# Mutating a minibinder against a bacterial winged helix-turn-helix protein

Target, a winged helix-turn-helix domain-containing protein: MFKERREYMTELNPFKDNDPAIIQRLVFNLLNKGGKYSSADISIKLHISDPRGHIAKLRQKGVPILDEWCVSELGNRYKRYFIL

Starting minibinder, 94 residues: MSVREEIREFARRLAELARTDPRAAASVIEGLRRFADSLGPDSPEELLARLREVFRNAPEPEEPASPREVKRALWFLLLYVDEDEEIRRLIREF

In silico complex, binder last:
């Protein structure tokens, strides 16, 4: 039985909403590749519902996530997040 | 030694390498960056297994590791061990 493999395959659904440690690593890995992402961009890319909560937790840990204000097509302000 | 302790030891060695041979550290950091291109390791155990290969086949980067790159690599490692005061200290030093 090649890895019965369960504990690493089934536990590794990057889209499981109830494992915040995995989600936080995914958010970090996305930002760490470079580029700037709004919360909507992150939500769409990682299929998660509240990226700002995960970003807040990463910031609480000390991760140097920066942000900048942008203006939407409707004139509303929003943030894009990034790591230098 | 536990998996988490081995990841801490890797972080310590990476920080020391960054001070004494920044070009070699850049090679290791590029190896770590390649893990993240595919969602990254799924567990501390998988991370450790991949770390053991990094020194064997490290790429040949053009530039020495910057302090920012070292910090990001250490943050990558720290997120796999949940919390580690020594890795945090290493991050603060860069």
């Amino acid at each position: 039985m090649f890895k019965e493999r369960r504990e690493y395959m089934t536990e590794l659904n990057p889209f499981k909403d109830n494992d915040p440690a995995i989600i936080q690593r995914l958010v970090f890995n996305l930002l760490n590749k470079g580029g700037k992402y709004s919360s909507a961009d992150i939500s769409i890319k990682l299929h998660i519902s509240d990226p700002r909560g995960h970003i807040a937790k990463l910031r609480q840990k000390g991760v140097p996530i920066l942000d900048e204000w942008c203006v939407s097509e409707l004139g509303n302000r929003y943030k894009r997040y990034f790591i230098l | 030694m536990s998996v988490r302790e081995e990841i801490r030891e890797f972080a310590r060695r990476l920080a020391e390498l960054a001070r004494t041979d920044p070009r070699a550290a850049a090679s290791v950091i590029e190896g770590l960056r390649r893990f993240a291109d595919s969602l990254g390791p799924d567990s501390p155990e998988e991370l450790l297994a991949r770390l053991r290969e990094v020194f064997r086949n490290a790429p040949e980067p053009e530039e020495p590791a910057s302090p920012r790159e070292v910090k990001r690599a250490l943050w990558f490692l720290l997120l796999y061990v949940d919390e580690d005061e020594e890795i945090r200290r290493l991050i603060r030093e860069f």

The site centered on the target's helical residues R25, F28 and N29, with L58, the K61–P64 stretch, I83 and L84 alongside. The binder met it mainly with helix 4, assisted by helix 2 and the loop after it. All structures here were computed, so read every effect on binding as a prediction, not a measurement. Mutations always refer to the binder.

## W75F

In helix 4, W75 rested against the target's F28, K61, G62, V63 and P64. Judged against the starting design, W75F conferred improved predicted binding and became the running best. Phenylalanine kept all of these contacts except K61, so a smaller, wholly nonpolar ring probably suited this largely hydrophobic patch.

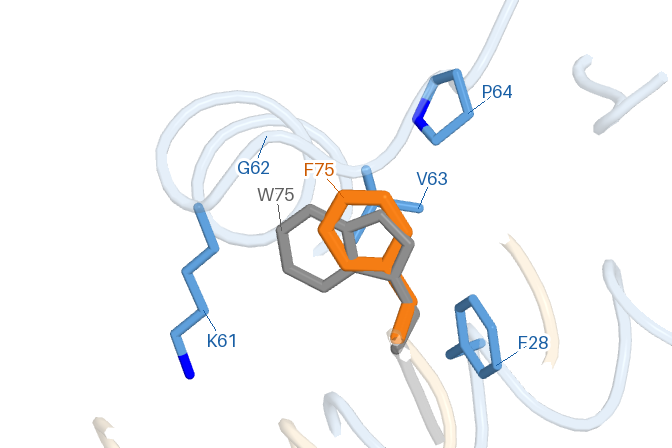
W75F, with the old side chain gray, the new one orange, and target residues F28 and K61–P64 blue. In every panel, a dashed line is a polar contact in that particular model; the discussion ignores those that don't recur across predictions.

## G40A/P41G

G40, in helix 2, grazed the target's N29, while loop residue P41 had no steady contact. This mutant was predicted to bind more strongly, and both mutations were kept. A40 packed against the target's L26 and made a backbone hydrogen bond with R25, and G41 brushed I22. Binder A36 replaced L39 as N29's backbone partner, and binder D82 gained a salt bridge to K61. An added methyl and a looser loop may have reseated helix 2.

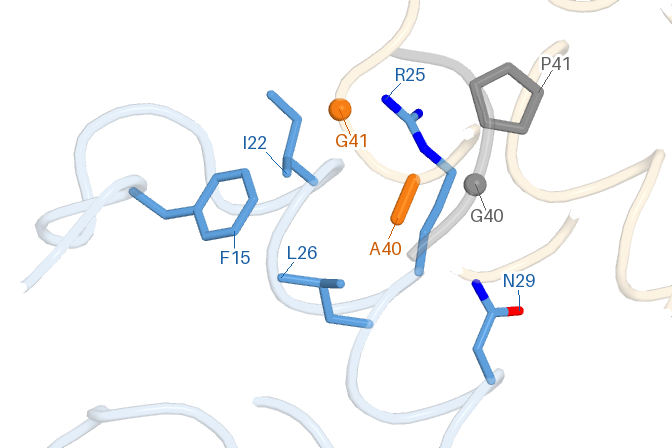
G40A/P41G near target I22, R25, L26 and N29, with the old binder overlaid on the new pose.

## F75Y/L79M

F75 occupied the target's F28 patch. One turn along, L79 lay against R25, F28 and L58, with a backbone hydrogen bond to R25. Predicted affinity was badly compromised. Both replacements kept their partners and Y75 added a hydrogen bond to the target's G62 backbone, although binder R72 traded its bond to N32 for one to I83. These contacts did not explain so large a drop.

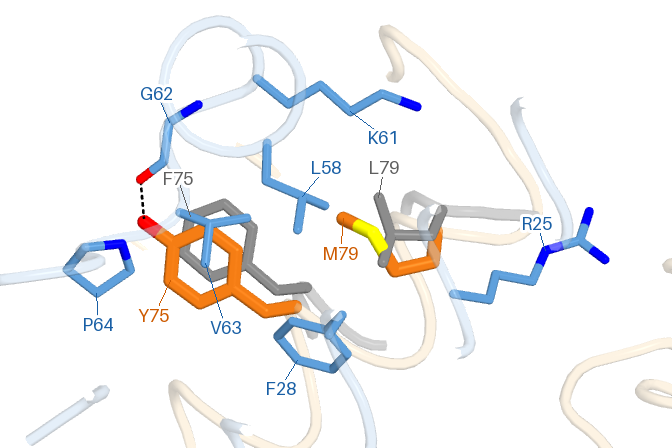
F75Y/L79M among target R25, F28, L58 and K61–P64.

## A40D/G41S/Y80F

A40 engaged the target's R25 and L26, G41 brushed I22, and Y80 in helix 4 leaned on R25. With these mutations, modelled affinity fell sharply. The pose shifted, D40 and S41 found no steady partners, F80 only grazed R25, and several backbone hydrogen bonds disappeared. A charge beside the nonpolar L26 was one plausible cause.

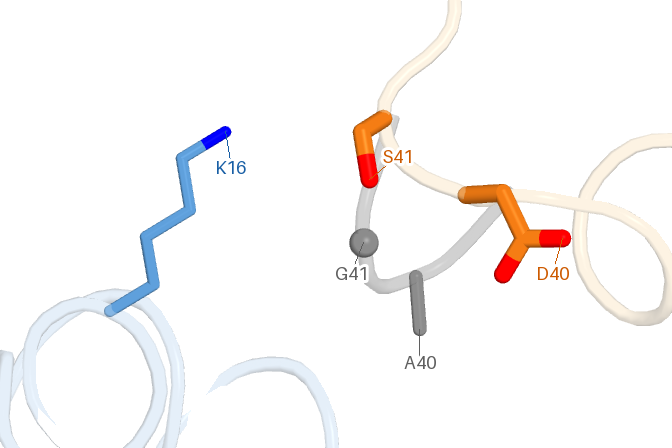
A40D/G41S and target K16, with the old binder overlaid on the new pose.

## D37P/F76W

D37, in helix 2, formed a salt bridge with the target's K33, and F76 packed against F28. Relative to the running best, the pair conferred greatly diminished predicted binding. W76 retained F28 and added a hydrogen bond to N29, but P37 lost the salt bridge. Proline also lacks the amide hydrogen a helix relies on, so it may have distorted helix 2.

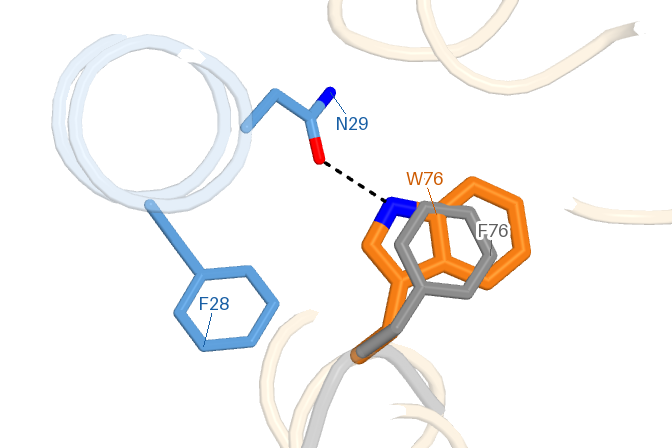
F76W beside target F28 and N29.

## D37Q/F75M/L79E

This mutant altered D37, the partner of the target's K33, and F75 and L79, which flanked its F28. It was expected to bind far less strongly, and no reliable pose emerged. Placing a carboxylate against the target's F28 and L58 was likely costly, though a salt bridge and an aromatic ring were removed too.

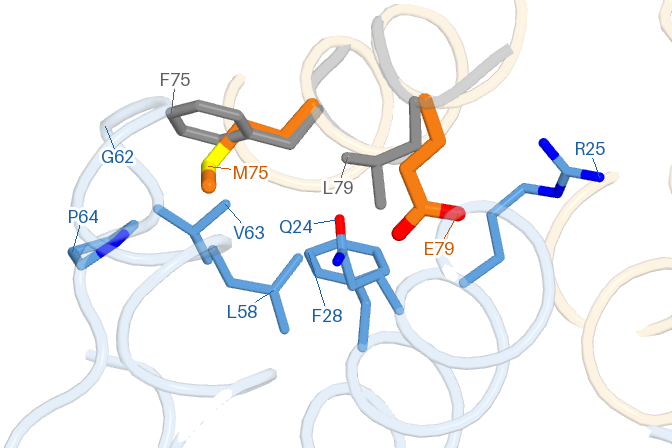
L79E and F75M near target R25, F28, L58 and P64, with the mutant overlaid on the earlier pose.

## A36V/L79F

A36 made a backbone hydrogen bond with the target's N29, and L79 sat among R25, F28 and L58. Expected affinity was severely compromised, and the binder could not be placed with confidence. Both replacements were bulkier, so crowding at either position was plausible.

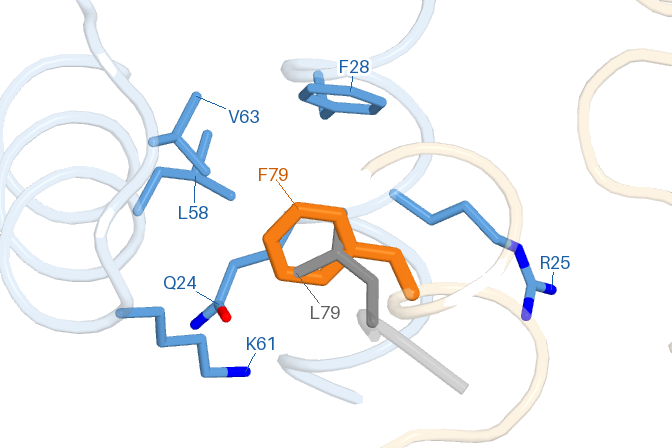
L79F near target R25, F28, L58 and V63.

## G31Q/E60P/Y80H

G31 in helix 2 and E60 in a loop had no steady target contacts, whereas Y80 leaned on the target's R25. Predicted affinity rose, making this the running best. H80 still lay against R25, and Q31 and P60 stayed out of contact. Binder R33 and D37 gained hydrogen bonds to the target's N32 and N29, respectively, while D42 lost its bond to R25 and D82 its salt bridge. Replacing a helical glycine and stiffening a loop may have steadied the fold, but no mutation was tested alone.

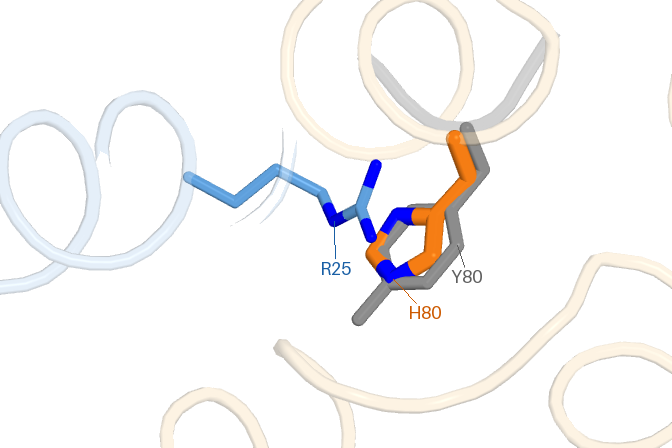
Y80H beside target R25.

## A36G/P61E

A36 now both packed against and hydrogen-bonded to the target's N29, while binder loop residue P61 had no steady partner. The pair conferred essentially no change in predicted binding and was not kept. G36 preserved the backbone bond without the packing, and binder H80 gained a hydrogen bond to R25. The methyl at 36 seemed dispensable.

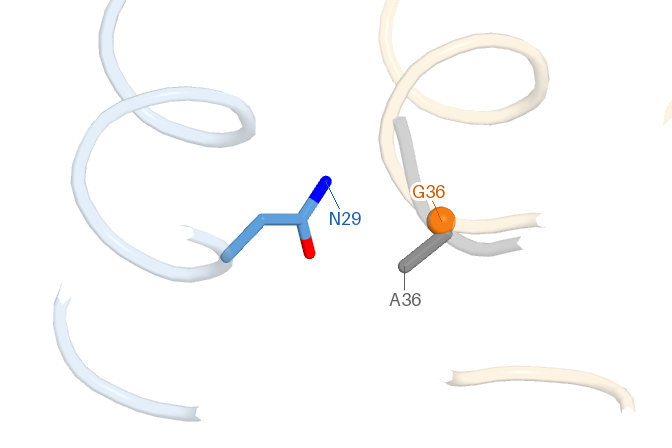
A36G beside target N29.

## E9D/A36G/L39V

Here A36, N29's neighbor across the interface, was changed along with E9 in helix 1 and L39 in helix 2, neither in steady contact with the target. The mutant was predicted to bind more strongly and became the running best. G36 kept its backbone bond, D9 and V39 made no steady contacts, and binder R33 lost its bond to the target's N32. Since A36G had been neutral alongside P61E, the other mutations may have contributed, but the contacts offered no explanation.

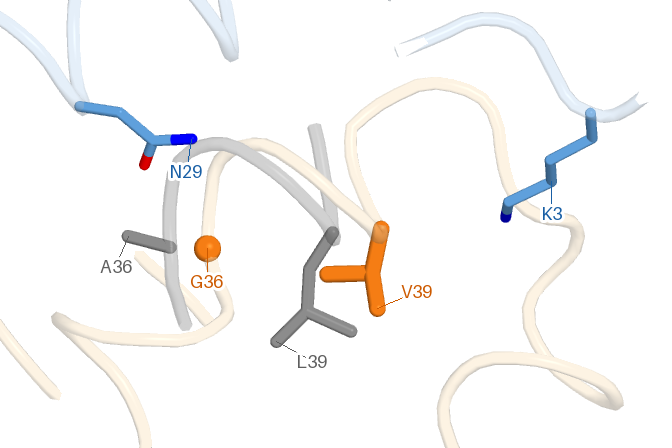
A36G/L39V with target K3 and N29.

## E46Q/F75Q/L79I

E46, in helix 3, had no steady partner, while F75 and L79 covered the target's hydrophobic patch. Computed affinity was heavily compromised. Q46 stayed out of contact, Q75 lost the target's G62 and V63, and I79 kept only its packing on R25. A polar amide and a side chain branched near the backbone apparently covered the patch poorly.

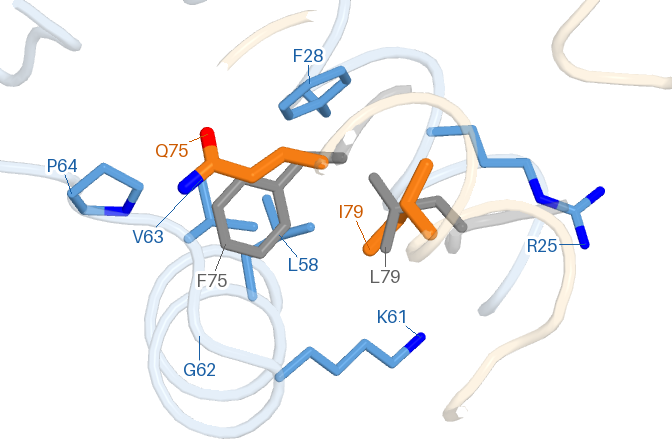
F75Q/L79I among target R25, F28, L58 and K61–P64.

## R33P/R68K/F75H

R33, in helix 2, grazed the target's N32 and K33. In helix 4, R68 rested on L84 and F75 on the F28 patch. Modelled affinity fell steeply, leaving no trustworthy pose. A proline within a helix and a polar ring on nonpolar surface were both suspects.

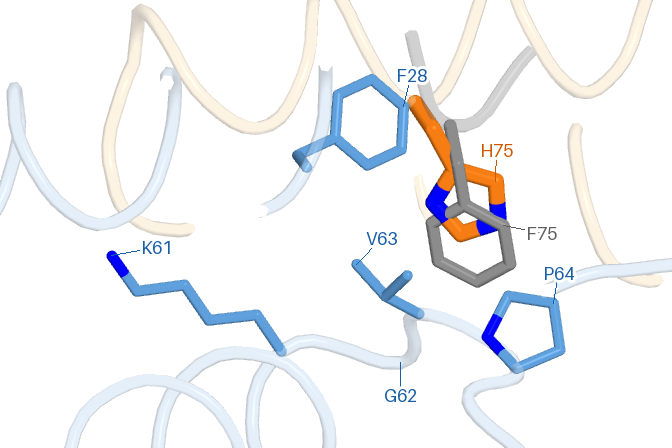
F75H near target F28 and K61–P64.

## S38D/A40F/G41Y

S38 had no steady contact, A40 engaged the target's R25 and L26, and G41 brushed I22. Judged against the running best, this trio conferred diminished predicted binding. F40 packed against R25 and N29, and Y41 against I22 and L26. However, D38 approached the target's like-charged E7, and binder G36 lost its bond to N29. Repulsion or displacement of helix 2 may have outweighed the added packing.

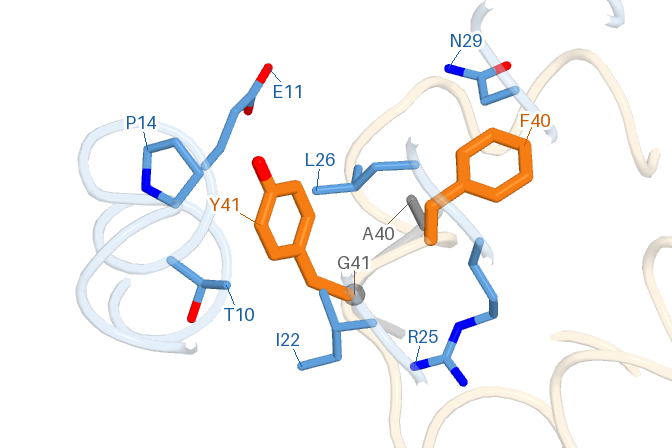
A40F/G41Y near target I22, R25, L26 and N29.

## D37E/A40V

By now D37 touched the target's L26, hydrogen-bonded to N29 and paired with K33, while A40 met R25 and L26. This mutant was expected to bind much less strongly. V40 kept alanine's contacts, but E37 retained only K33, and binder F76 came off the target's F28. Aspartate's shorter reach may have mattered as well as its charge, though valine's bulk could also have contributed.

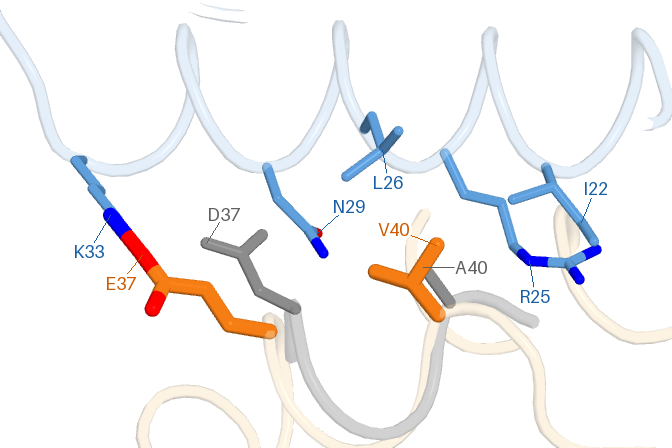
A40V/D37E near target R25, L26, N29 and K33.

## R33Y/D42Y

R33 skimmed the target's N32 and K33, and loop residue D42 formed a salt bridge with its K3. Predicted affinity was greatly compromised. Y33 made no steady contact, Y42 exchanged the salt bridge for a backbone hydrogen bond with R25, and binder G36 lost its bond to N29. Losing the charge pair was a plausible contributor.

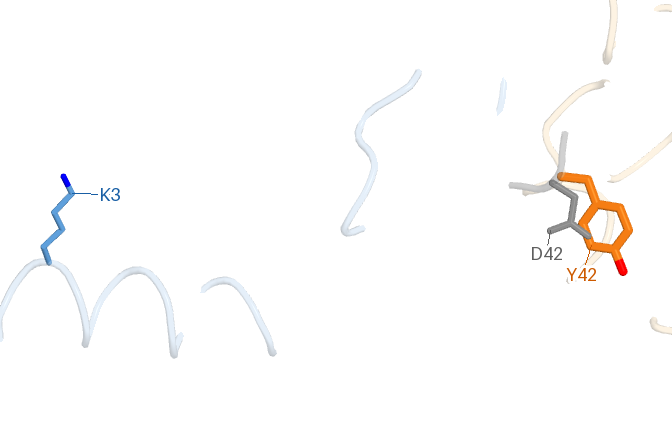
D42Y with target K3.

## A40G/R68K/F76W

A40 packed against the target's L26 and bonded to R25, R68 rested on L84, and F76 on F28. Expected affinity fell a long way. K68 and W76 kept their partners, with W76 also reaching N29, but the pose shifted. G40 only grazed L26 and N29, and binder D37 lost its contacts with both. The missing methyl or the larger ring may have unseated helix 2.

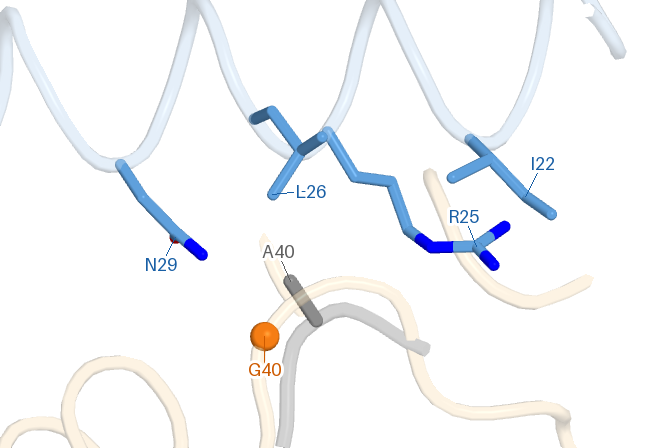
A40G near target I22, R25, L26 and N29.

## The overall best

The best design carried E9D/G31Q/A36G/L39V/G40A/P41G/E60P/W75F/Y80H. It was predicted to bind far better than the start, with a confidently modelled interface.

Final sequence: MSVREEIRDFARRLAELARTDPRAAASVIEQLRRFGDSVAGDSPEELLARLREVFRNAPPPEEPASPREVKRALFFLLLHVDEDEEIRRLIREF

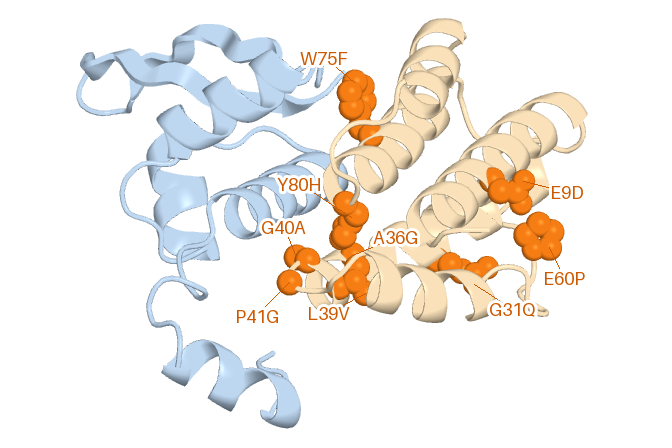
The final complex, with the target pale blue, the binder pale orange, and side chains differing from the start as orange spheres.

## What this target wants

The predictions favored a hydrophobic core on binder helix 4: phenylalanine at 75 against the target's F28 and G62–P64, phenylalanine at 76 against F28, and leucine at 79 against R25, F28 and L58. Around it, binder H80 lay on the target's R25, R68 and R72 held the I83/L84 end, R72 also bonded to N32, and R88 reached the K61 backbone.

Along helix 2 and its loop, they favored small residues and well-placed acids: glycine or alanine at 36 by the target's N29, alanine at 40 against L26, glycine at 41, and aspartates at 37 and 42 facing K33 and K3.

They disfavored polar replacements at 75, departures from leucine at 79, tryptophan at 76, prolines in helix 2, bulk or charge at 40, and an acid near the target's E7. These cautions all came from combined mutations, so blame on any single residue remains an inference.